# A minibinder for a phage protein of the HK97 gp10 family

The target is an HK97 gp10 family phage protein from Alphaproteobacteria.

Target sequence: MVDGIKALEKRLTKTIPEAIRKAASDAMEKGAQEVVDMMKRRVPRDTGELASTIGWTWGDAPKGSMVIGEVQNRKYNTMRIVIFAGSEKTRVGSRNQFQLARLLEFGTQEMGPKPFFFGSWRANKKRVRSRVTRAIREAIKRENGA

Starting binder sequence: DRRRRRAALDRFMARLQERLAKEVAAHGGDKAAADSFFFLLMFVVSDDDDDDPDEQMEDAQDLFEDLIKLIKK

Modelled complex:
Amino acid sequence: MVDGIKALEKRLTKTIPEAIRKAASDAMEKGAQEVVDMMKRRVPRDTGELASTIGWTWGDAPKGSMVIGEVQNRKYNTMRIVIFAGSEKTRVGSRNQFQLARLLEFGTQEMGPKPFFFGSWRANKKRVRSRVTRAIREAIKRENGA
Amino acid sequence: DRRRRRAALDRFMARLQERLAKEVAAHGGDKAAADSFFFLLMFVVSDDDDDDPDEQMEDAQDLFEDLIKLIKK
Repeated sequence: MVDGIKALEKRLTKTIPEAIRKAASDAMEKGAQEVVDMMKRRVPRDTGELASTIGWTWGDAPKGSMVIGEVQNRKYNTMRIVIFAGSEKTRVGSRNQFQLARLLEFGTQEMGPKPFFFGSWRANKKRVRSRVTRAIREAIKRENGA
Repeated sequence: DRRRRRAALDRFMARLQERLAKEVAAHGGDKAAADSFFFLLMFVVSDDDDDDPDEQMEDAQDLFEDLIKLIKK
């Protein structure tokens, strides 16, 4: 009974087909994972657990992480994927005041930058966006033909 | 500069959101439905300063037109 009522309500209200939502979500996740994989390949290996902290999520990034996507998401406030590196366990300095991922990315007075994070995103971001747009358009065309 | 171009993108997206909401309402949808359709446009927008807002506006416009066809169906 409950499932039948929900199906009727869905038919009576103009809504986005689930196939389109899923196509968009799947393409975004695949793109995010490809970027994360590149970041993991480029991050210096002698940094212990840092590589294992690189990931993506639909929610909020781990506390203390370096992130892509946080600045603009609140203006549109619907759904966002964020890509992150680091956690509270990868902070360094005598008071744990520095995120190691950030020091590697931008360098210090004594260490030149070893970028792995923003450069990887820059190298892939246009391709990821094009893939997602194509997946959405193809899904819309299938629904329009149905 | 970049700040002006990003402000233009924000205004463009806000206009598309308004147009989507009107079209969804005209076809029996509610705010949640309108938000769902606008959510698809969010996939083509980036907050990265290195992204080209003009390309994003073009992609958003193209996708918006496809969504309008779907809504009118």

Every structure and every verdict on binding here comes from computation, not from experiment.

## The acidic loop and the C-terminus

Trial 1 makes the replacements D47E, I71L and K73E in the starting design, which serves as the reference, and the predicted effect is negative. Binder K73 hydrogen-bonds to the backbone of target E143 and N144, whereas E73 only grazes target K14. L71 lacks the backbone hydrogen bond of I71 to that lysine, and E47 slips off target Q72. A glutamate cannot donate hydrogen bonds as lysine does, which may loosen this end of the binder.

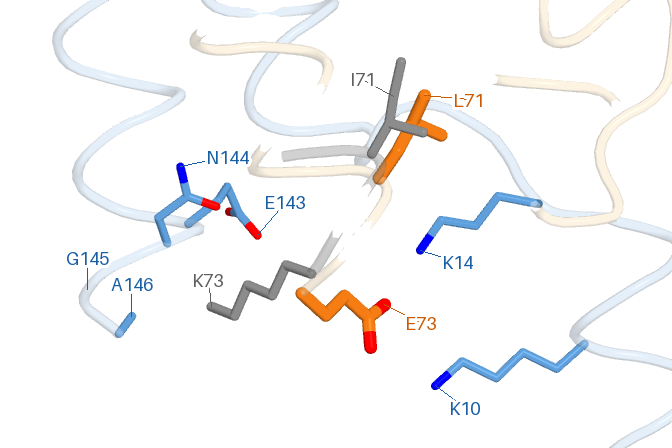
K73E and I71L near target K14, E143 and N144, with old side chains in gray, new ones in orange and target residues in blue. These views use one predicted model apiece and draw its polar contacts as dashes; the description keeps to bonds found in a majority of the models.

Trial 2 pairs D47E with D59N, and the predicted effect is neutral. Binder position 47 again gives up target Q72, while position 59, in helix 3, has no steady partner either way. The Q72 contact therefore seems dispensable, which points to the C-terminal replacements as the likelier problem in trial 1. The starting design remains the reference.

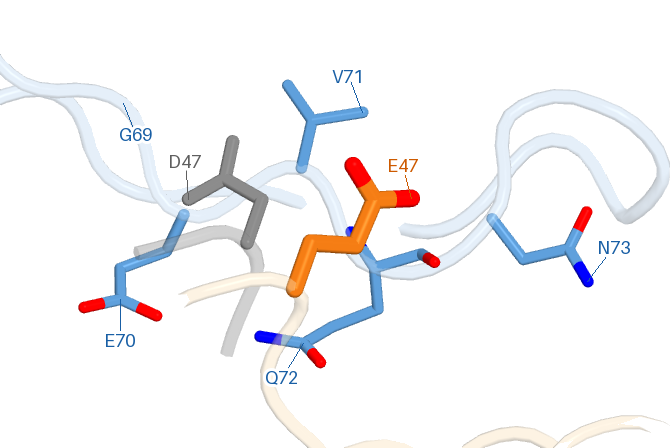
D47E beside target V71, Q72 and N73.

## Helices 2 and 3

Trial 3, S36E with M42E, is computed to be favorable and becomes the reference. Binder E36 still rests on target I16, but turns the serine's hydrogen bond to target R21 into a salt bridge. E42 lies against target Y76 as the methionine did. Both add negative charge near basic target residues, a plausible source of the gain.

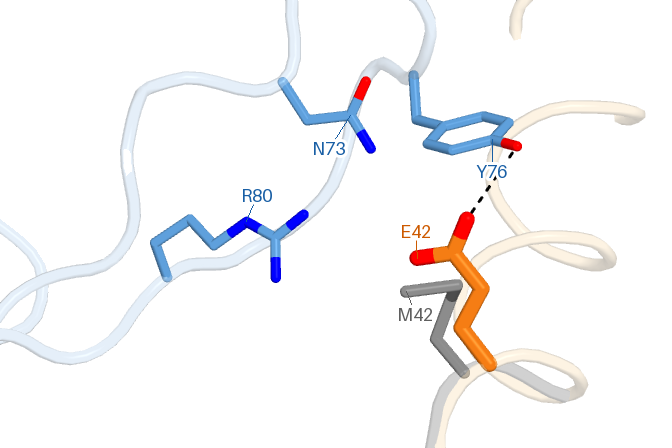
M42E near target N73, Y76 and R80, with the old binder laid onto the new pose.

In trial 4, F39E, L40I and F43L together have a positive predicted effect, and all are carried forward. Binder F39 lay against target M28 and M79. E39 instead hydrogen-bonds to target T78 and the backbone of T78 and M79, and takes over the R21 salt bridge from binder E36. I40 keeps the leucine's contacts with target I16, I20 and I136, while L43 settles among target M28, M79 and I136. The likely benefit is a division of labor, with polar partners satisfied at 39 and the hydrophobic patch still covered by 40 and 43.

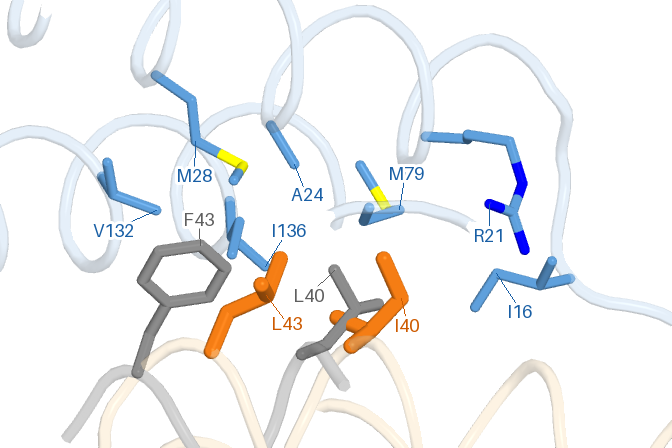
F43L and L40I among target I16, R21, M28, M79 and I136.

Trial 5 introduces L63V and K69A in helix 3. The pair is computed to be favorable and joins the reference. Binder position 63 shifts from target I136 to R137, and position 69 only brushes target N144 before and after. Elsewhere, binder Q17 and D35 gain hydrogen bonds to target K75 and Y76, respectively. The local contacts explain little, so a small adjustment of the whole pose may be responsible.

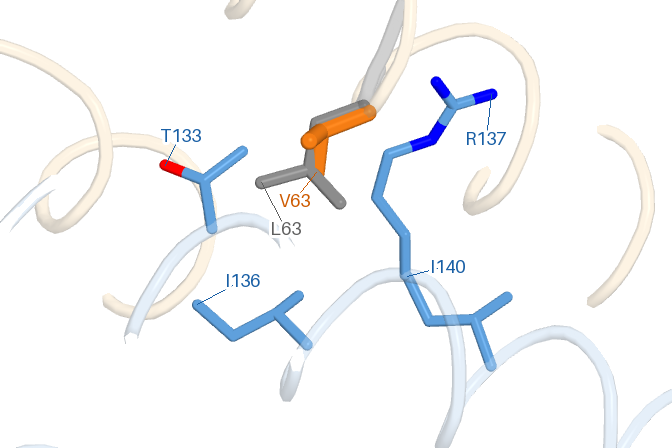
L63V beside target T133, I136, R137 and I140.

For trial 6, which combines F37Y, V44E and L67K, the predicted effect is strongly negative. No reliable bound arrangement emerges, so there are no new contacts to read. In the reference, binder F37 covers target T15 and I16, V44 meets target T133, and L67 meets target I140. Adding a hydroxyl and charges at these packing positions probably makes them costly to bury. The reference stands.

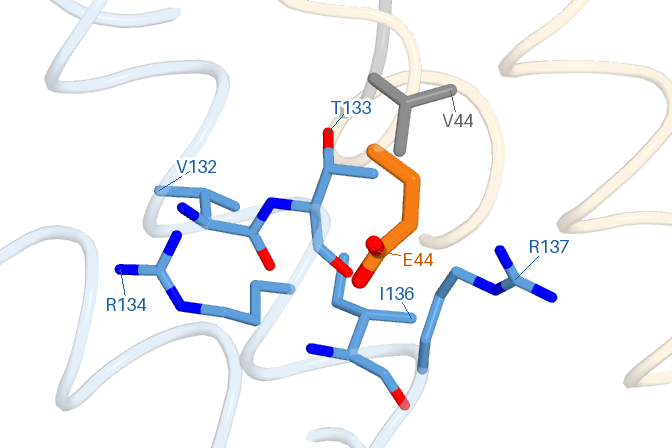
V44E near target T133, I136 and R137, with the variant laid onto the earlier design's pose.

## The turn into helix 2 and nearby helical contacts

Trial 7 brings Q17K, G29L and F37L, and is computed to be unfavorable. Binder Q17 hydrogen-bonds to target K75 and Y76, but K17 finds no lasting partner, perhaps repelled by the target lysine. L29 reaches target L8 and E9, and L37 moves from target T15 and I16 to L12. These new contacts apparently do not repay those lost, and the replacements are dropped.

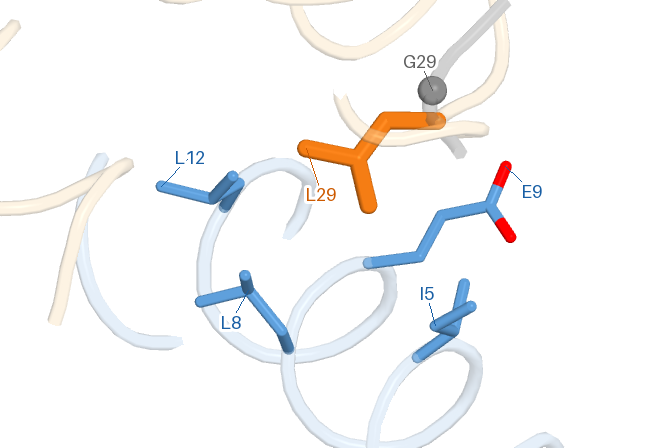
G29L near target I5, L8, E9 and L12, with the old binder laid onto the new pose.

The predicted effect of trial 8, G28F with D66W, is negative. Where the binder's glycine barely met the target, F28 lies on target E9 and L12, while binder H27 and A33 lose target K14 and T15. W66 spreads over target R137, I140 and K141 but forfeits the aspartate's salt bridge to R137. Aromatic bulk seems a poor exchange for a charge pair and a flexible turn, so the reference is unchanged.

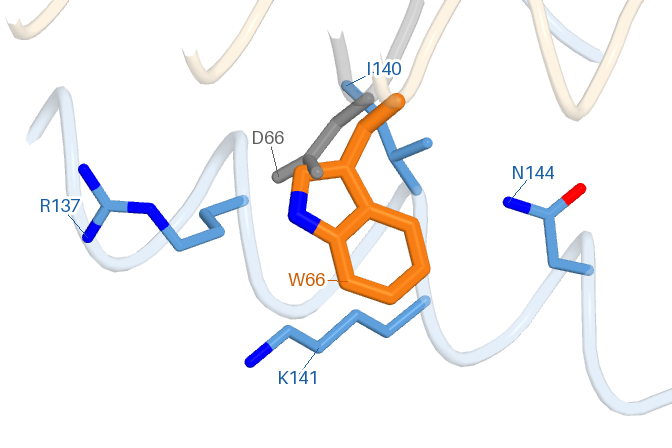
D66W against target R137, I140 and K141.

Trial 9 tests D10E, A33I and F37D, a set computed to be unfavorable and not kept. Binder E10 preserves the salt bridge to target R74. I33, although larger than alanine, loses target T15, and D37 retains I16 but also lets go of T15. A small carboxylate is probably a poor substitute for an aromatic ring on this part of the target.

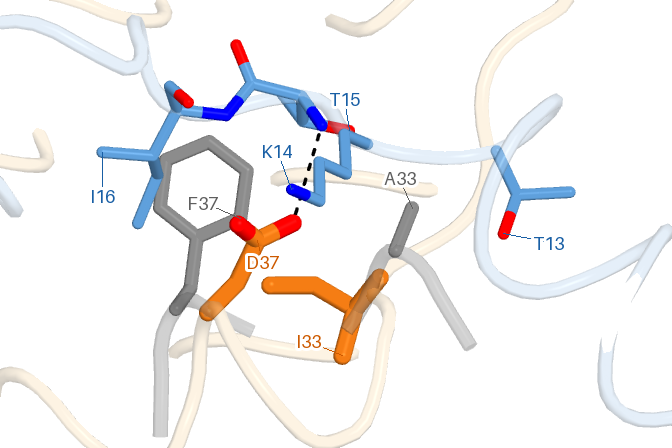
F37D and A33I beside target K14, T15 and I16.

## The hydrophobic center and its borders

With F38R and L43A, trial 10 has a negative predicted effect. Binder F38 rests on target K75 and Y76, whereas R38 hardly reaches the tyrosine and brings positive charge to a basic loop. A43 only skims target M28, M79 and I136, likely leaving empty the space that leucine fills. Binder E36 regains its salt bridge to target R21, but the variant is still set aside.

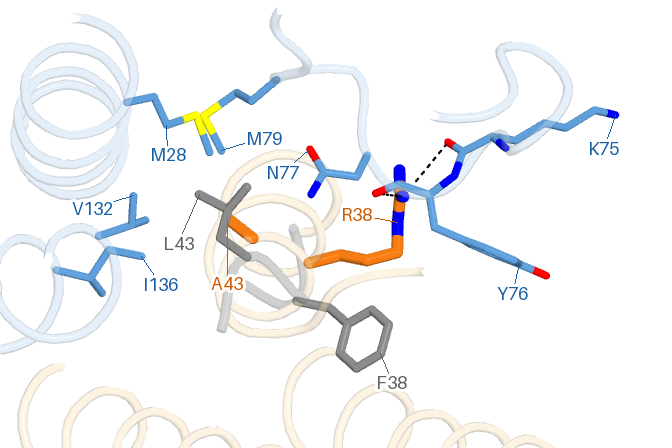
L43A and F38R near target M28, K75, Y76, M79 and I136.

Trial 11 combines D35S, I40L and A69K, and is computed to be unfavorable. Binder S35 loses the aspartate's hydrogen bond and packing with target Y76. L40 keeps only target I20, where I40 also meets I16, R21 and I136, and K69 stays at the fringe of target N144. Leucine reached I16 and I136 in the starting design, so any preference for isoleucine may depend on its neighbors. The reference holds.

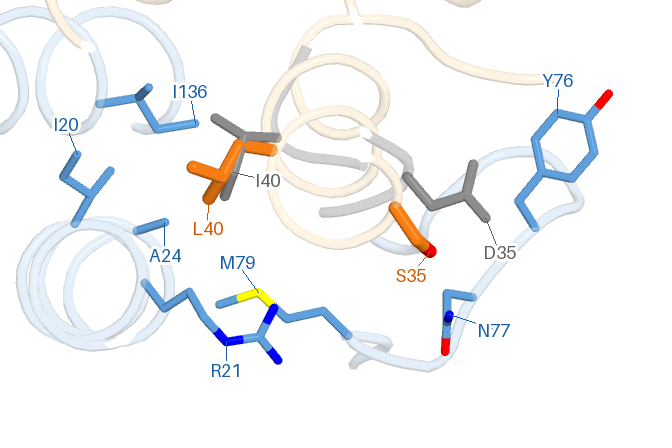
I40L and D35S near target I20, R21, Y76 and I136.

Trial 12, made of F38K, L67E and L70F, is computed to be strongly unfavorable, with no dependable placement of the binder, and is discarded. The reference uses F38 on target K75 and Y76, L67 on target I140, and L70 among target P17, I140, E143 and N144. As in trial 6, position 67 receives a charge, now of the opposite sign. This suggests that I140 needs a nonpolar partner, though the accompanying replacements could also contribute.

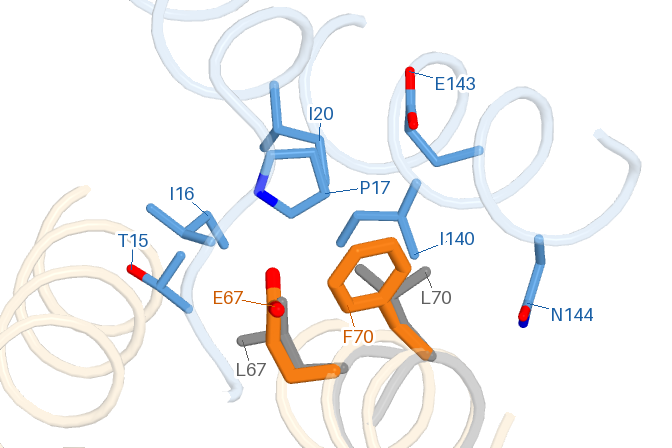
L70F and L67E near target P17, I20, I140 and N144, with the variant laid onto the earlier design's pose.

In trial 13 the replacements are D10Y, L43F and L67A, and the predicted effect is negative. Binder Y10 trades the salt bridge to target R74 for packing on K75 and Y76. F43 keeps the leucine's partners and adds target A24, but binder E39 loses its hydrogen bond to target T78. A67 scarcely reaches target I140, again consistent with a need for hydrophobic cover there. None is adopted.

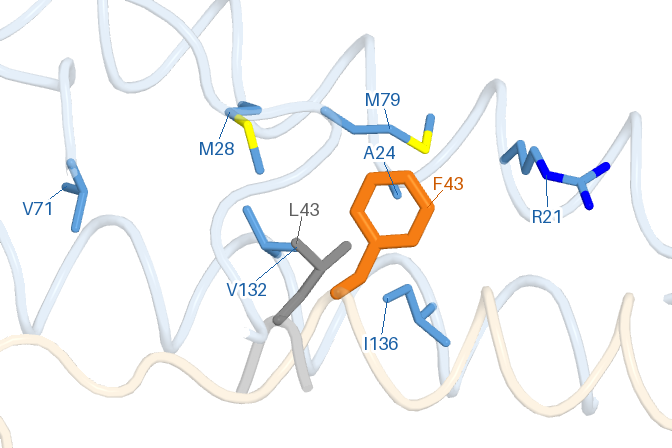
L43F among target A24, M28, M79 and I136.

## The rim of the interface

Trial 14, D10Q with K73H, is computed to be neutral, leaving the reference in place. Binder Q10 loses the salt bridge to target R74. H73 gives up hydrogen bonds to target K14, E143 and N144, yet still leans on N144. Binder Q17 also loses its bond to target K75. These outer polar links thus look individually expendable, and the cost in trial 1 may reflect more than missing hydrogen bonds.

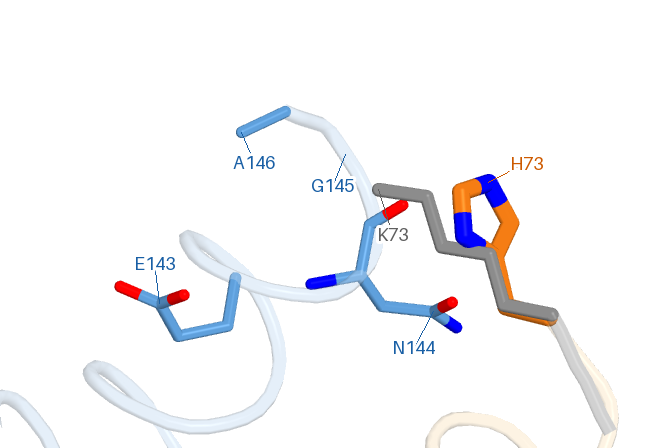
K73H beside target E143, N144 and G145.

Trial 15 joins G29L to F38S, with a negative predicted effect. Binder L29 contacts target L8 and L12, while binder H27 and A33 lose target K14 and T15, as in trials 7 and 8. S38 is too short to replace the ring on target K75 and Y76. Bulk in the turn appears to exchange existing contacts for others without a net gain, and the variant is not retained.

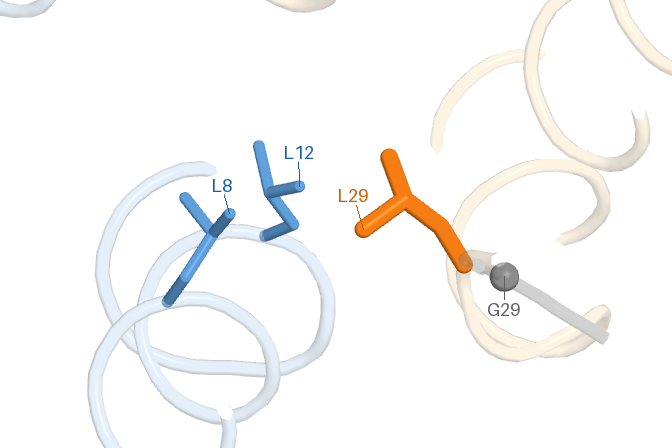
G29L against target L8 and L12, with the old binder laid onto the new pose.

The combination of Q17N, E42D and L70I in trial 16 is computed to be unfavorable. Binder N17 no longer holds target K75 and Y76, and D42 loses the salt bridge that E42 makes to target R74 in the reference. I70 keeps the leucine's contacts and adds target I20. Shortening each polar side chain by a methylene is the likelier cause, and the reference stays.

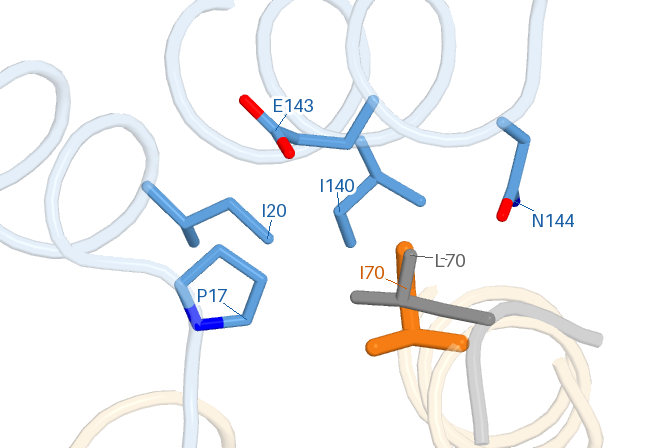
L70I among target P17, I20, I140, E143 and N144.

For V44Y and D48Y in trial 17, the predicted effect is negative, and neither is kept. Binder Y44 hydrogen-bonds to target T133 in place of the valine's packing. Y48 abandons the salt bridge to target K125 for contacts with target I68, G69 and W121. Binder D10, Q17 and D35 also lose polar links to target R74, K75 and Y76, suggesting that the large rings disturb the fit well beyond their own sites.

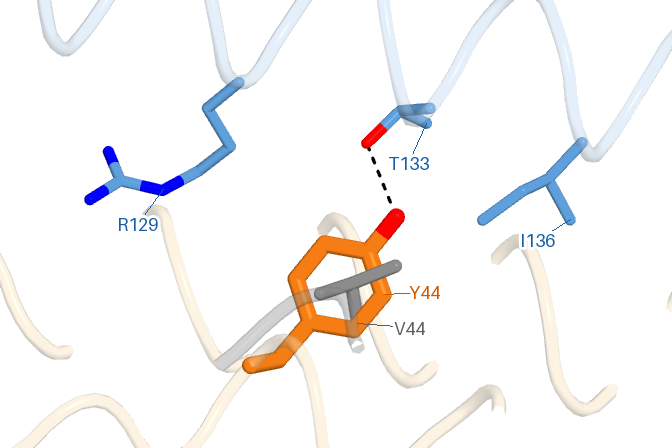
V44Y near target R129, T133 and I136, with the old binder laid onto the new pose.

## The interface as a whole

The best design is the reference from trial 5, carrying S36E, F39E, L40I, M42E, F43L, L63V and K69A. Its interface is confidently modelled, and its predicted binding is far better than that of the start.

Final binder sequence: DRRRRRAALDRFMARLQERLAKEVAAHGGDKAAADEFFEILELVVSDDDDDDPDEQMEDAQDVFEDLIALIKK

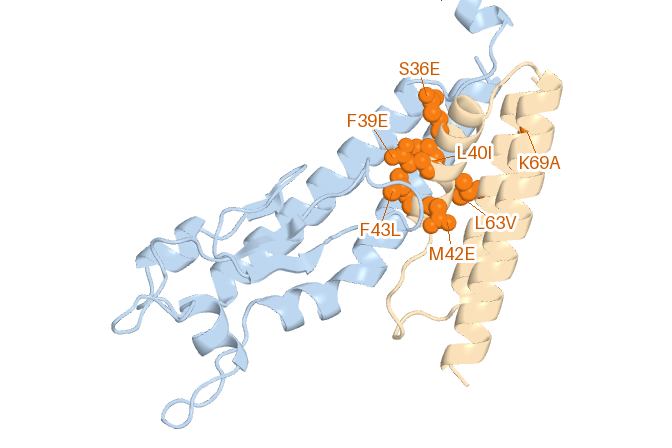
The whole final complex, with the target in pale blue, the binder in pale orange and side chains that differ from the start as orange spheres.

The predictions favor a hydrophobic center bordered by acidic residues, although the replacements came in groups and individual roles are inferred. Medium aliphatic side chains suit binder positions 40 and 43, over target I16, I20, M28, M79 and I136, and positions 67 and 70, around target I140. Phenylalanines suit 37, on target T15 and I16, and 38, on target K75 and Y76. A compact valine at 44 fits against target T133.

Around this center, the models favor carboxylates that can reach the target's basic residues: binder E39 for R21, E42 for R74, D48 for K125 and D66 for R137. Binder D35 and Q17 supply hydrogen bonds to target Y76. Binder positions 10, 47, 59 and 73 appear to tolerate some change.

The predictions argue against charge at binder positions 37, 38, 44 and 67, alanine at 43 or 67, shorter side chains at 17 and 42, and bulk at the glycines 28 and 29. They also disfavor trading the salt bridges at 48 and 66 for aromatic packing, even when the larger side chain touches more of the target.